# Reading an antibody interface on an Enterococcus protein

The target is a 4'-phosphopantetheinyl transferase domain-containing protein from Enterococcus, possibly a single domain of it: MMDEAIIILKEQVGITTQETDWGFESVTAEREELDPTIIKVTNTDLPKLVLTHLYLYVEQESGKDFVVYFITDTTSSCEYTRGILVEGKLHWYSYGESHD

The starting antibody Fv is: VH: EVQLQESGPSLVKPSQTLSLTCSVTGDSSRRYLGSWIRKFPGNKLEYMGYIRITGRTFYHPSLKSRISITRDTSKNQYYLQLNSVTTEDTATYYCARDNFEYWGQGTSVTVSS VL: DIVLTQSPATLSVTPGDSVSLSCRASQSVEYFLHWYQQKSHESPRLLIKYAGQLASGIPSRFSGSGSGTDFTLSINSVETEDFGMYFCQQSITSSLTFGGGTKLEIK

The site is mostly strand. It offers a stretch from Gly23 to Thr28, acidic groups such as Glu25, Glu30 and Asp65, and nonpolar side chains including Leu49, Leu51, Leu54, Leu56 and Val67. Helices add Thr20 and Glu33, and loops add Trp22 and Thr74.

Antibody residues are marked VH or VL, unmarked residues are the target's, and numbering is sequential along each chain. Each variant is compared with the parent sequence, the best design so far. All structures and binding outcomes here are computed, and none are measured.

## VH Arg30Leu + Tyr50Arg + Arg52Pro

VH Arg30 hydrogen-bonds to the Thr20 and Trp22 backbone, and VH Tyr50 rests on Val27. VH Arg52 forms a salt bridge with Glu25 and contacts Val27, Thr52 and Leu54. What follows from replacing all three?

The modelled interaction gets weaker. VH Leu30 has no steady partner, VH Arg50 only grazes Thr28 and Glu33, and VH Pro52 grazes Glu25. Lost hydrogen bonds may explain this, though no single replacement can be blamed.

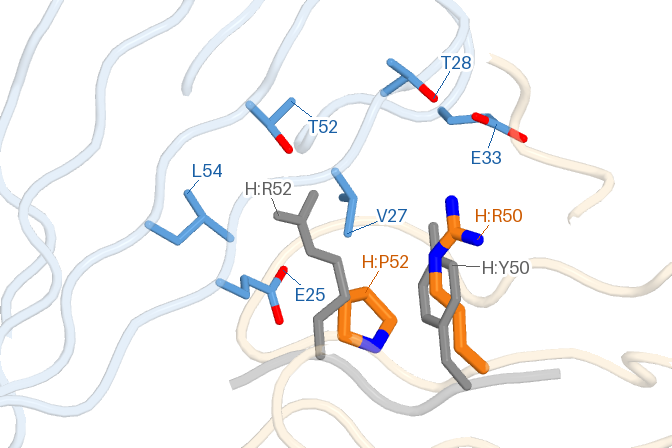
VH Arg52Pro + Tyr50Arg near Glu25, Val27 and Glu33, with old side chains gray, new ones orange and target residues blue. Here and below, any dashes link polar atoms that lie close in one sampled model; the text goes by what most predictions agree on, which may be fewer bonds.

## VL Phe32Val

VL Phe32 lies against Leu51 and Thr74. Can a smaller nonpolar side chain do that job?

The replacement is predicted to weaken binding, and no reliable pose emerges. Valine probably lacks the reach to cover the same surface.

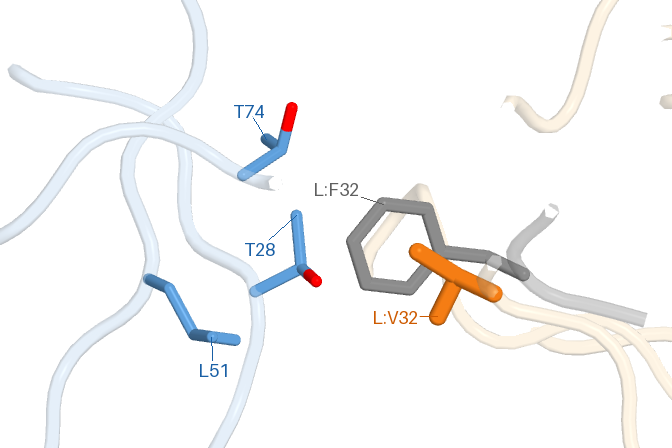
VL Phe32Val beside Thr28, Leu51 and Thr74.

## VH Arg30Asn + Arg52Val + VL Tyr31Leu

These arginines engage Trp22 and Glu25, among others, while VL Tyr31 hydrogen-bonds to the Thr74 backbone and touches Thr75. How do shorter, neutral residues fare?

This variant ranks far lower, and its placement is uncertain. Valine and leucine side chains cannot hydrogen-bond, so the combined loss of polar contacts is a plausible cause.

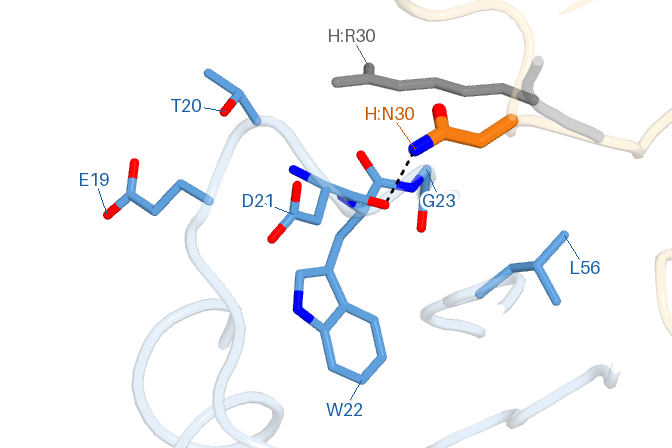
VH Arg30Asn near Thr20, Trp22 and Gly23.

## VL Ser94Lys

VL Ser94 hydrogen-bonds to Glu33. What does a positive charge do here?

Predicted binding is about unchanged, so serine stays. The lysine leans on Glu33 and forms a salt bridge, but the cost of desolvating and ordering it may cancel the gain.

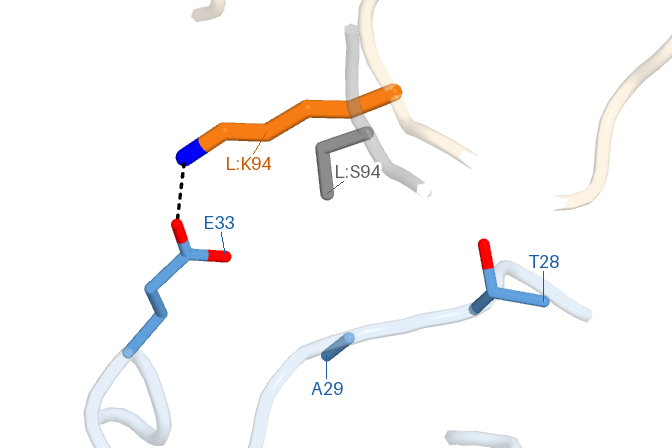
VL Ser94Lys with Thr28, Ala29 and Glu33.

## VL Glu30Arg

VL Glu30 hydrogen-bonds to Thr74. On this acidic target, what comes of reversing its charge?

The variant is expected to be a much weaker binder, and it has no dependable pose. Glutamate can accept a hydrogen bond from threonine, whereas arginine's side chain is a donor. That local match may matter more than overall charge.

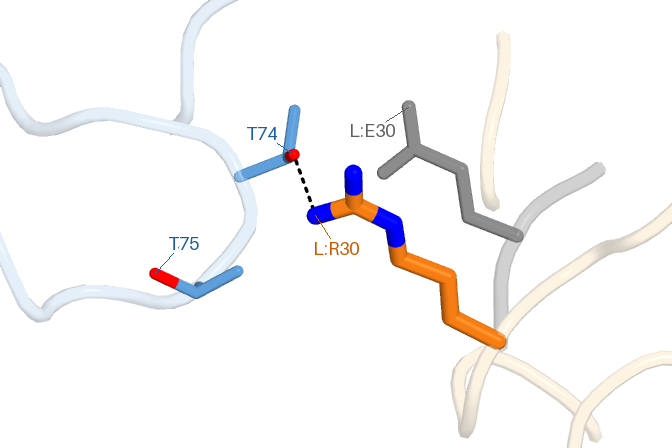
VL Glu30Arg next to Thr74 and Thr75.

## VH Ile53Asp

VH Ile53 sits against Glu25, Leu54 and Leu56, and its backbone hydrogen-bonds to Glu25. How does aspartate suit that setting?

It is computed to be strongly unfavorable, with no trustworthy pose. A carboxylate here would probably be partly buried against leucines and repelled by Glu25.

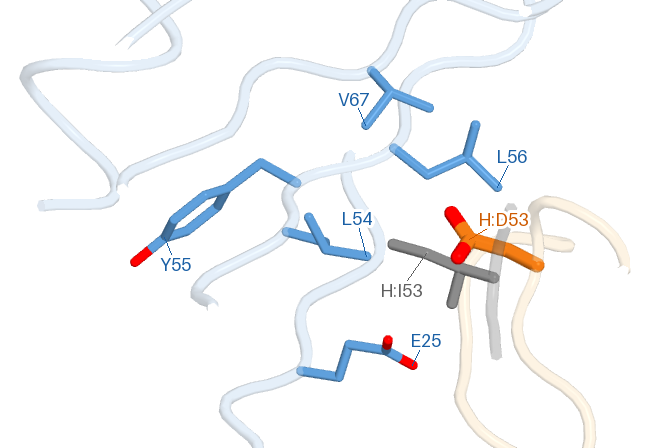
VH Ile53Asp, laid onto the parent's pose, among Glu25, Leu54 and Leu56.

## VH Thr54Asp + VL Glu30Gly + Phe32Ala

VH Thr54 brushes Leu54 and Val67, VL Glu30 bonds to Thr74, and VL Phe32 covers Leu51 and Thr74. What happens when the first becomes acidic and the others shrink?

The variant ranks lower and cannot be placed with confidence. Losing both VL side chains at Thr74 is a likely cause, although the new charge could contribute.

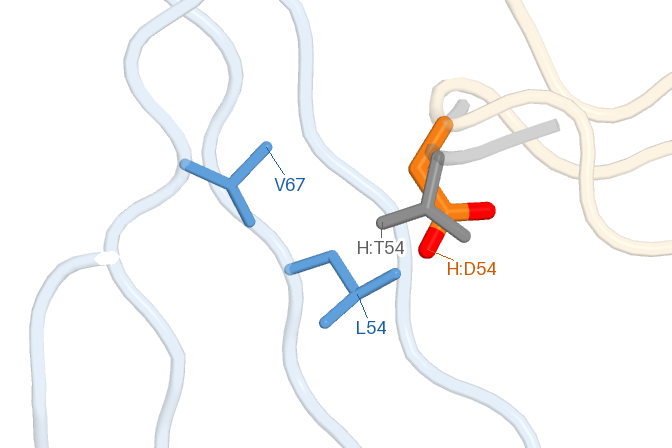
VH Thr54Asp facing Leu54 and Val67.

## VH Tyr32Val + Thr54Ala + VL Ile92Val

VH Tyr32 touches Gly23, VH Thr54 lightly meets Leu54 and Val67, and VL Ile92 rests on Leu49. Where does trimming all three lead?

The modelled interaction gets much weaker, and the pose is unresolved. Smaller side chains may leave gaps, but their separate effects are unknown.

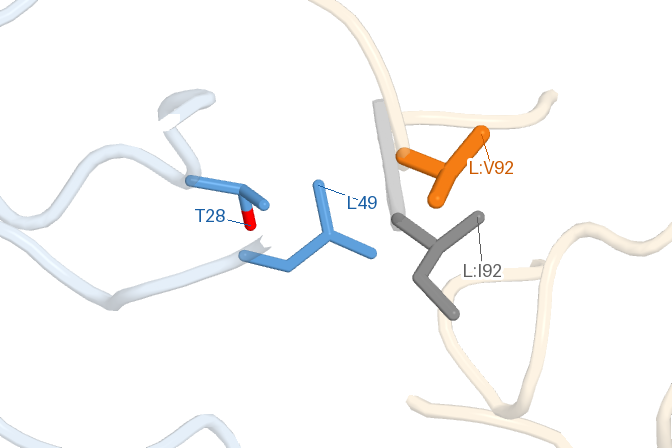
VL Ile92Val near Thr28 and Leu49.

## VH Arg52Ser

VH Arg52 pairs with Glu25, hydrogen-bonds to Thr52 and presses on Val27 and Leu54. What if serine alone takes its place?

The replacement is predicted to strengthen binding greatly, and this variant becomes the parent sequence. VH Ser52 hydrogen-bonds to Glu25, and VH Ile53 gains contact with Phe24. Other contacts vanish, including the salt bridge from VH Arg31 to Asp65 and the packing of VH Tyr50 on Val27.

Serine may let the loop settle more comfortably while still giving Glu25 a polar partner. The proline and valine tried earlier, alongside other replacements, offer no such group.

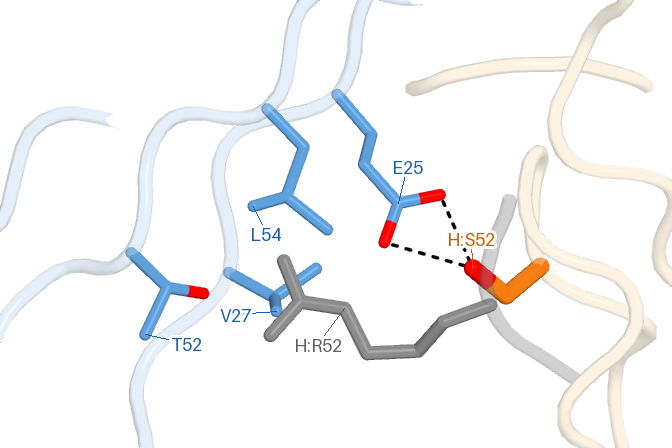
VH Arg52Ser with Glu25, Val27, Thr52 and Leu54.

## VH Tyr32Ala

In the new parent sequence, VH Tyr32 has no steady contact with the target. Does its ring matter?

The alanine variant ranks far lower and lacks a reliable pose. Direct contacts do not explain this, but the ring may support the shape of its own loop.

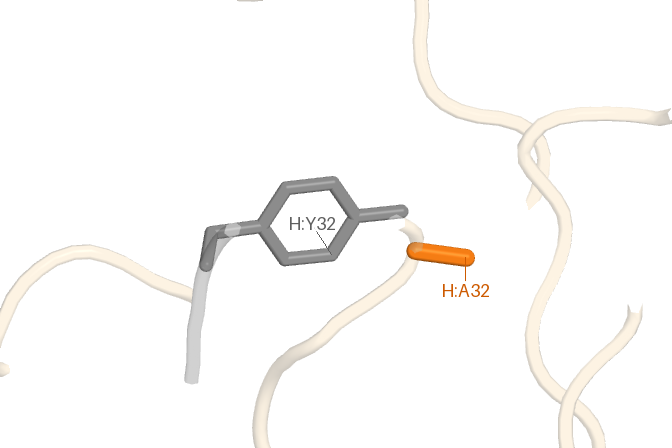
VH Tyr32Ala, laid onto the parent's pose, with no target residue close enough to draw.

## VH Arg31Lys + Ile53Leu + Thr54Val

VH Arg31 now rests on Leu56, VH Ile53 contacts Phe24, Glu25, Leu54 and Leu56, and VH Thr54 skims Leu54 and Val67. How do three similar residues compare?

Together they are computed to be unfavorable. VH Lys31 engages Thr20 and Trp22 through Phe24, VH Leu53 trades Leu54 for Gly23, and VH Val54 only brushes Val67. VH Ser52 also loses its bond to Glu25, suggesting that this region depends on exact shape.

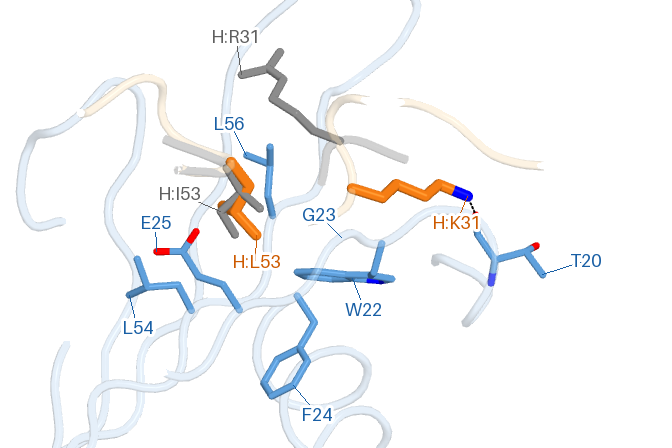
VH Ile53Leu + Arg31Lys near Trp22, Phe24, Glu25, Leu54 and Leu56.

## VH Arg30Lys + VL Glu30Val + Ile92Asn

VH Arg30 grazes Gly23, and VL Glu30 bonds to Thr74. VL Ile92 lies on Leu49, its backbone bonded to Thr28. What does this mix of replacements bring?

A much weaker binder is expected, and no convincing pose appears. Valine cannot keep the Thr74 hydrogen bond and asparagine is a poor partner for leucine, so either could contribute.

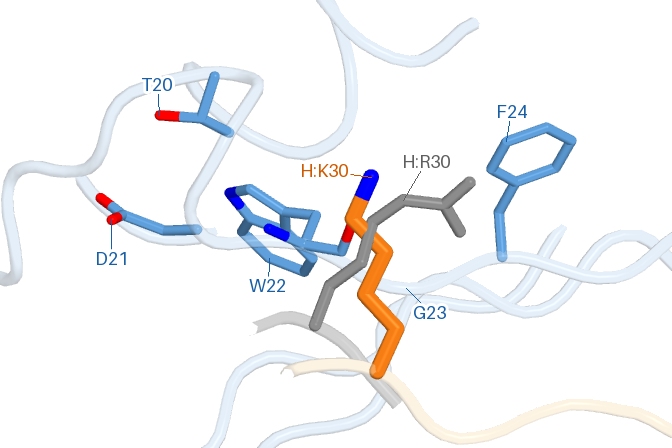
VH Arg30Lys near Thr20, Trp22 and Gly23.

## VL Gln53Glu + Thr93Arg + Leu96Tyr

VL Thr93 just reaches Thr28, while VL Gln53 and VL Leu96 have no steady partners. What comes of changing these lightly engaged positions?

The modelled interaction gets stronger, and all three replacements enter the parent sequence. VL Arg93 forms a salt bridge with the target's Glu30 and lies along Leu49. VL Tyr96 grazes Val27, and VL Glu53 makes no lasting contact. Arginine's charged tip and long stem seem suited to this spot, though no variant isolates its effect.

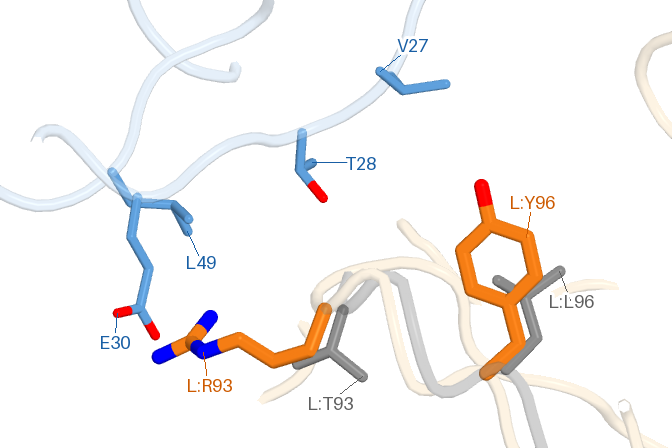
VL Thr93Arg + Leu96Tyr with the target's Val27, Thr28, Glu30 and Leu49.

## VH Asp98Gly

VH Asp98 makes only glancing contact with Phe24. What does removing its side chain do?

The variant ranks about level and is not kept. VH Gly98 has no steady partner. VH Arg30 moves from Trp22 to Leu56 and Asp65, while VH Arg31 leaves Leu56 for the Thr20 backbone. These gains and losses may offset one another.

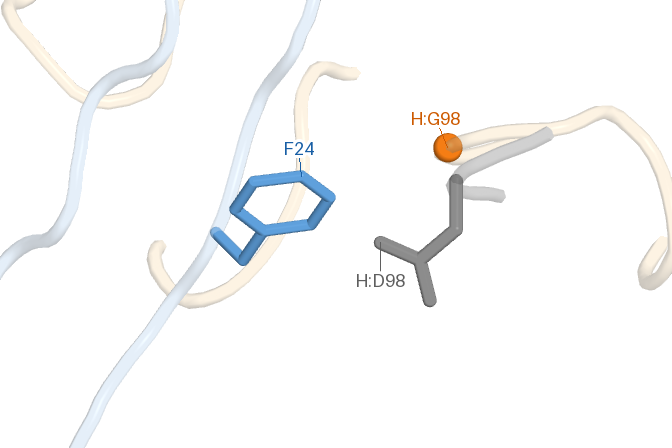
VH Asp98Gly beside Phe24.

## VH Tyr32Ala + VL Ile92Leu + Ser94Lys

VH Tyr32 still lacks a steady partner, VL Ile92 meets Thr28 and Leu49, and VL Ser94 brushes Thr28 and Glu33. How do two earlier replacements behave alongside a leucine?

The combination is predicted to weaken binding sharply. VL Leu92 keeps both contacts and VL Lys94 pairs with Glu33, yet VH Arg30 leaves Trp22, and VH Leu33 and VH Ser52 let go of Glu25. VH Ala32, itself still out of contact, is the likeliest cause given its earlier result alone.

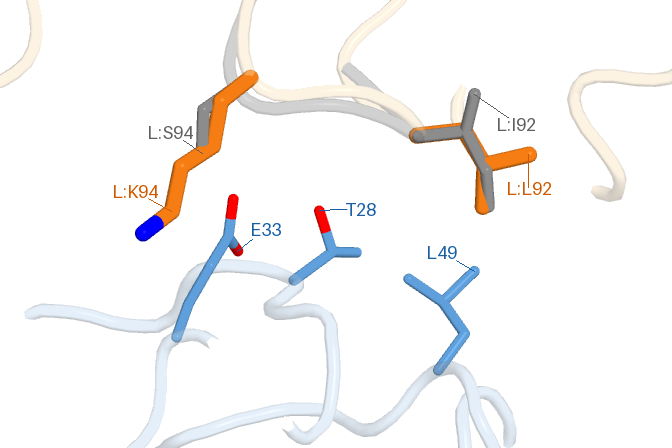
VL Ile92Leu + Ser94Lys near Thr28, Glu33 and Leu49.

## VH Arg56Lys

VH Arg56 hydrogen-bonds to the Glu33 backbone. Can lysine stand in?

Computed binding hardly moves, and the parent sequence is retained. The lysine loses that bond and merely skims Asp35, suggesting that the bond contributes little.

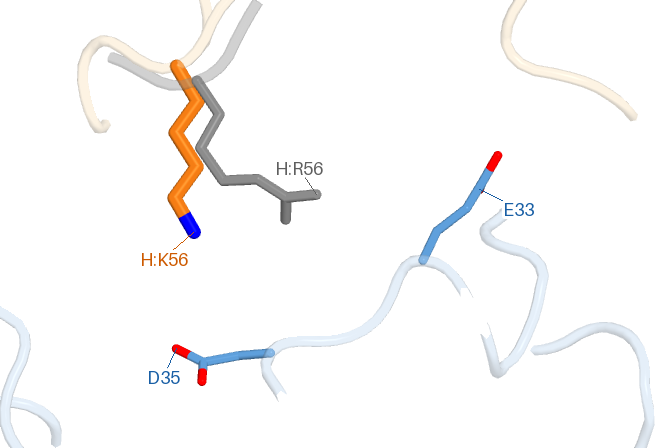
VH Arg56Lys near Glu33 and Asp35.

## The final design and the target's preferences

The best design carries VH Arg52Ser + VL Gln53Glu + Thr93Arg + Leu96Tyr. It ranks far higher than the start and has a confidently predicted interface.

Its sequence is: VH: EVQLQESGPSLVKPSQTLSLTCSVTGDSSRRYLGSWIRKFPGNKLEYMGYISITGRTFYHPSLKSRISITRDTSKNQYYLQLNSVTTEDTATYYCARDNFEYWGQGTSVTVSS VL: DIVLTQSPATLSVTPGDSVSLSCRASQSVEYFLHWYQQKSHESPRLLIKYAGELASGIPSRFSGSGSGTDFTLSINSVETEDFGMYFCQQSIRSSYTFGGGTKLEIK

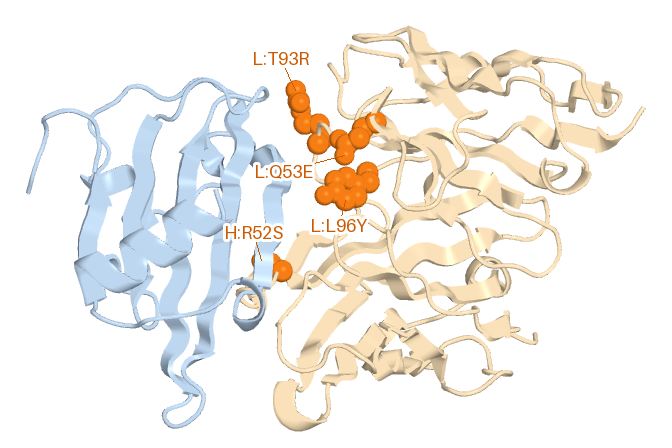
The final complex, with the target pale blue, the binder pale orange and side chains that differ from the start as orange spheres.

In VH, the predictions favor a small polar residue at 52 to bond with Glu25, beside isoleucine at 53 to cover Phe24, Leu54 and Leu56. They also favor keeping VH Tyr32, despite its lack of steady contact.

In VL, they favor glutamate at 30 and an aromatic ring at 32 around Thr74 and Leu51. A nonpolar residue at 92 and arginine at 93 appear to suit Leu49 and the target's Glu30, though that evidence comes from combined replacements. VL 94, VH 56 and VH 98 each tolerate the one alternative tried.

The predictions argue against an acid at VH 53, shrinking either aromatic residue at position 32, and adding positive charge merely because the target is acidic. Such a charge seems to need a partner within reach and room to fit without displacing a useful contact.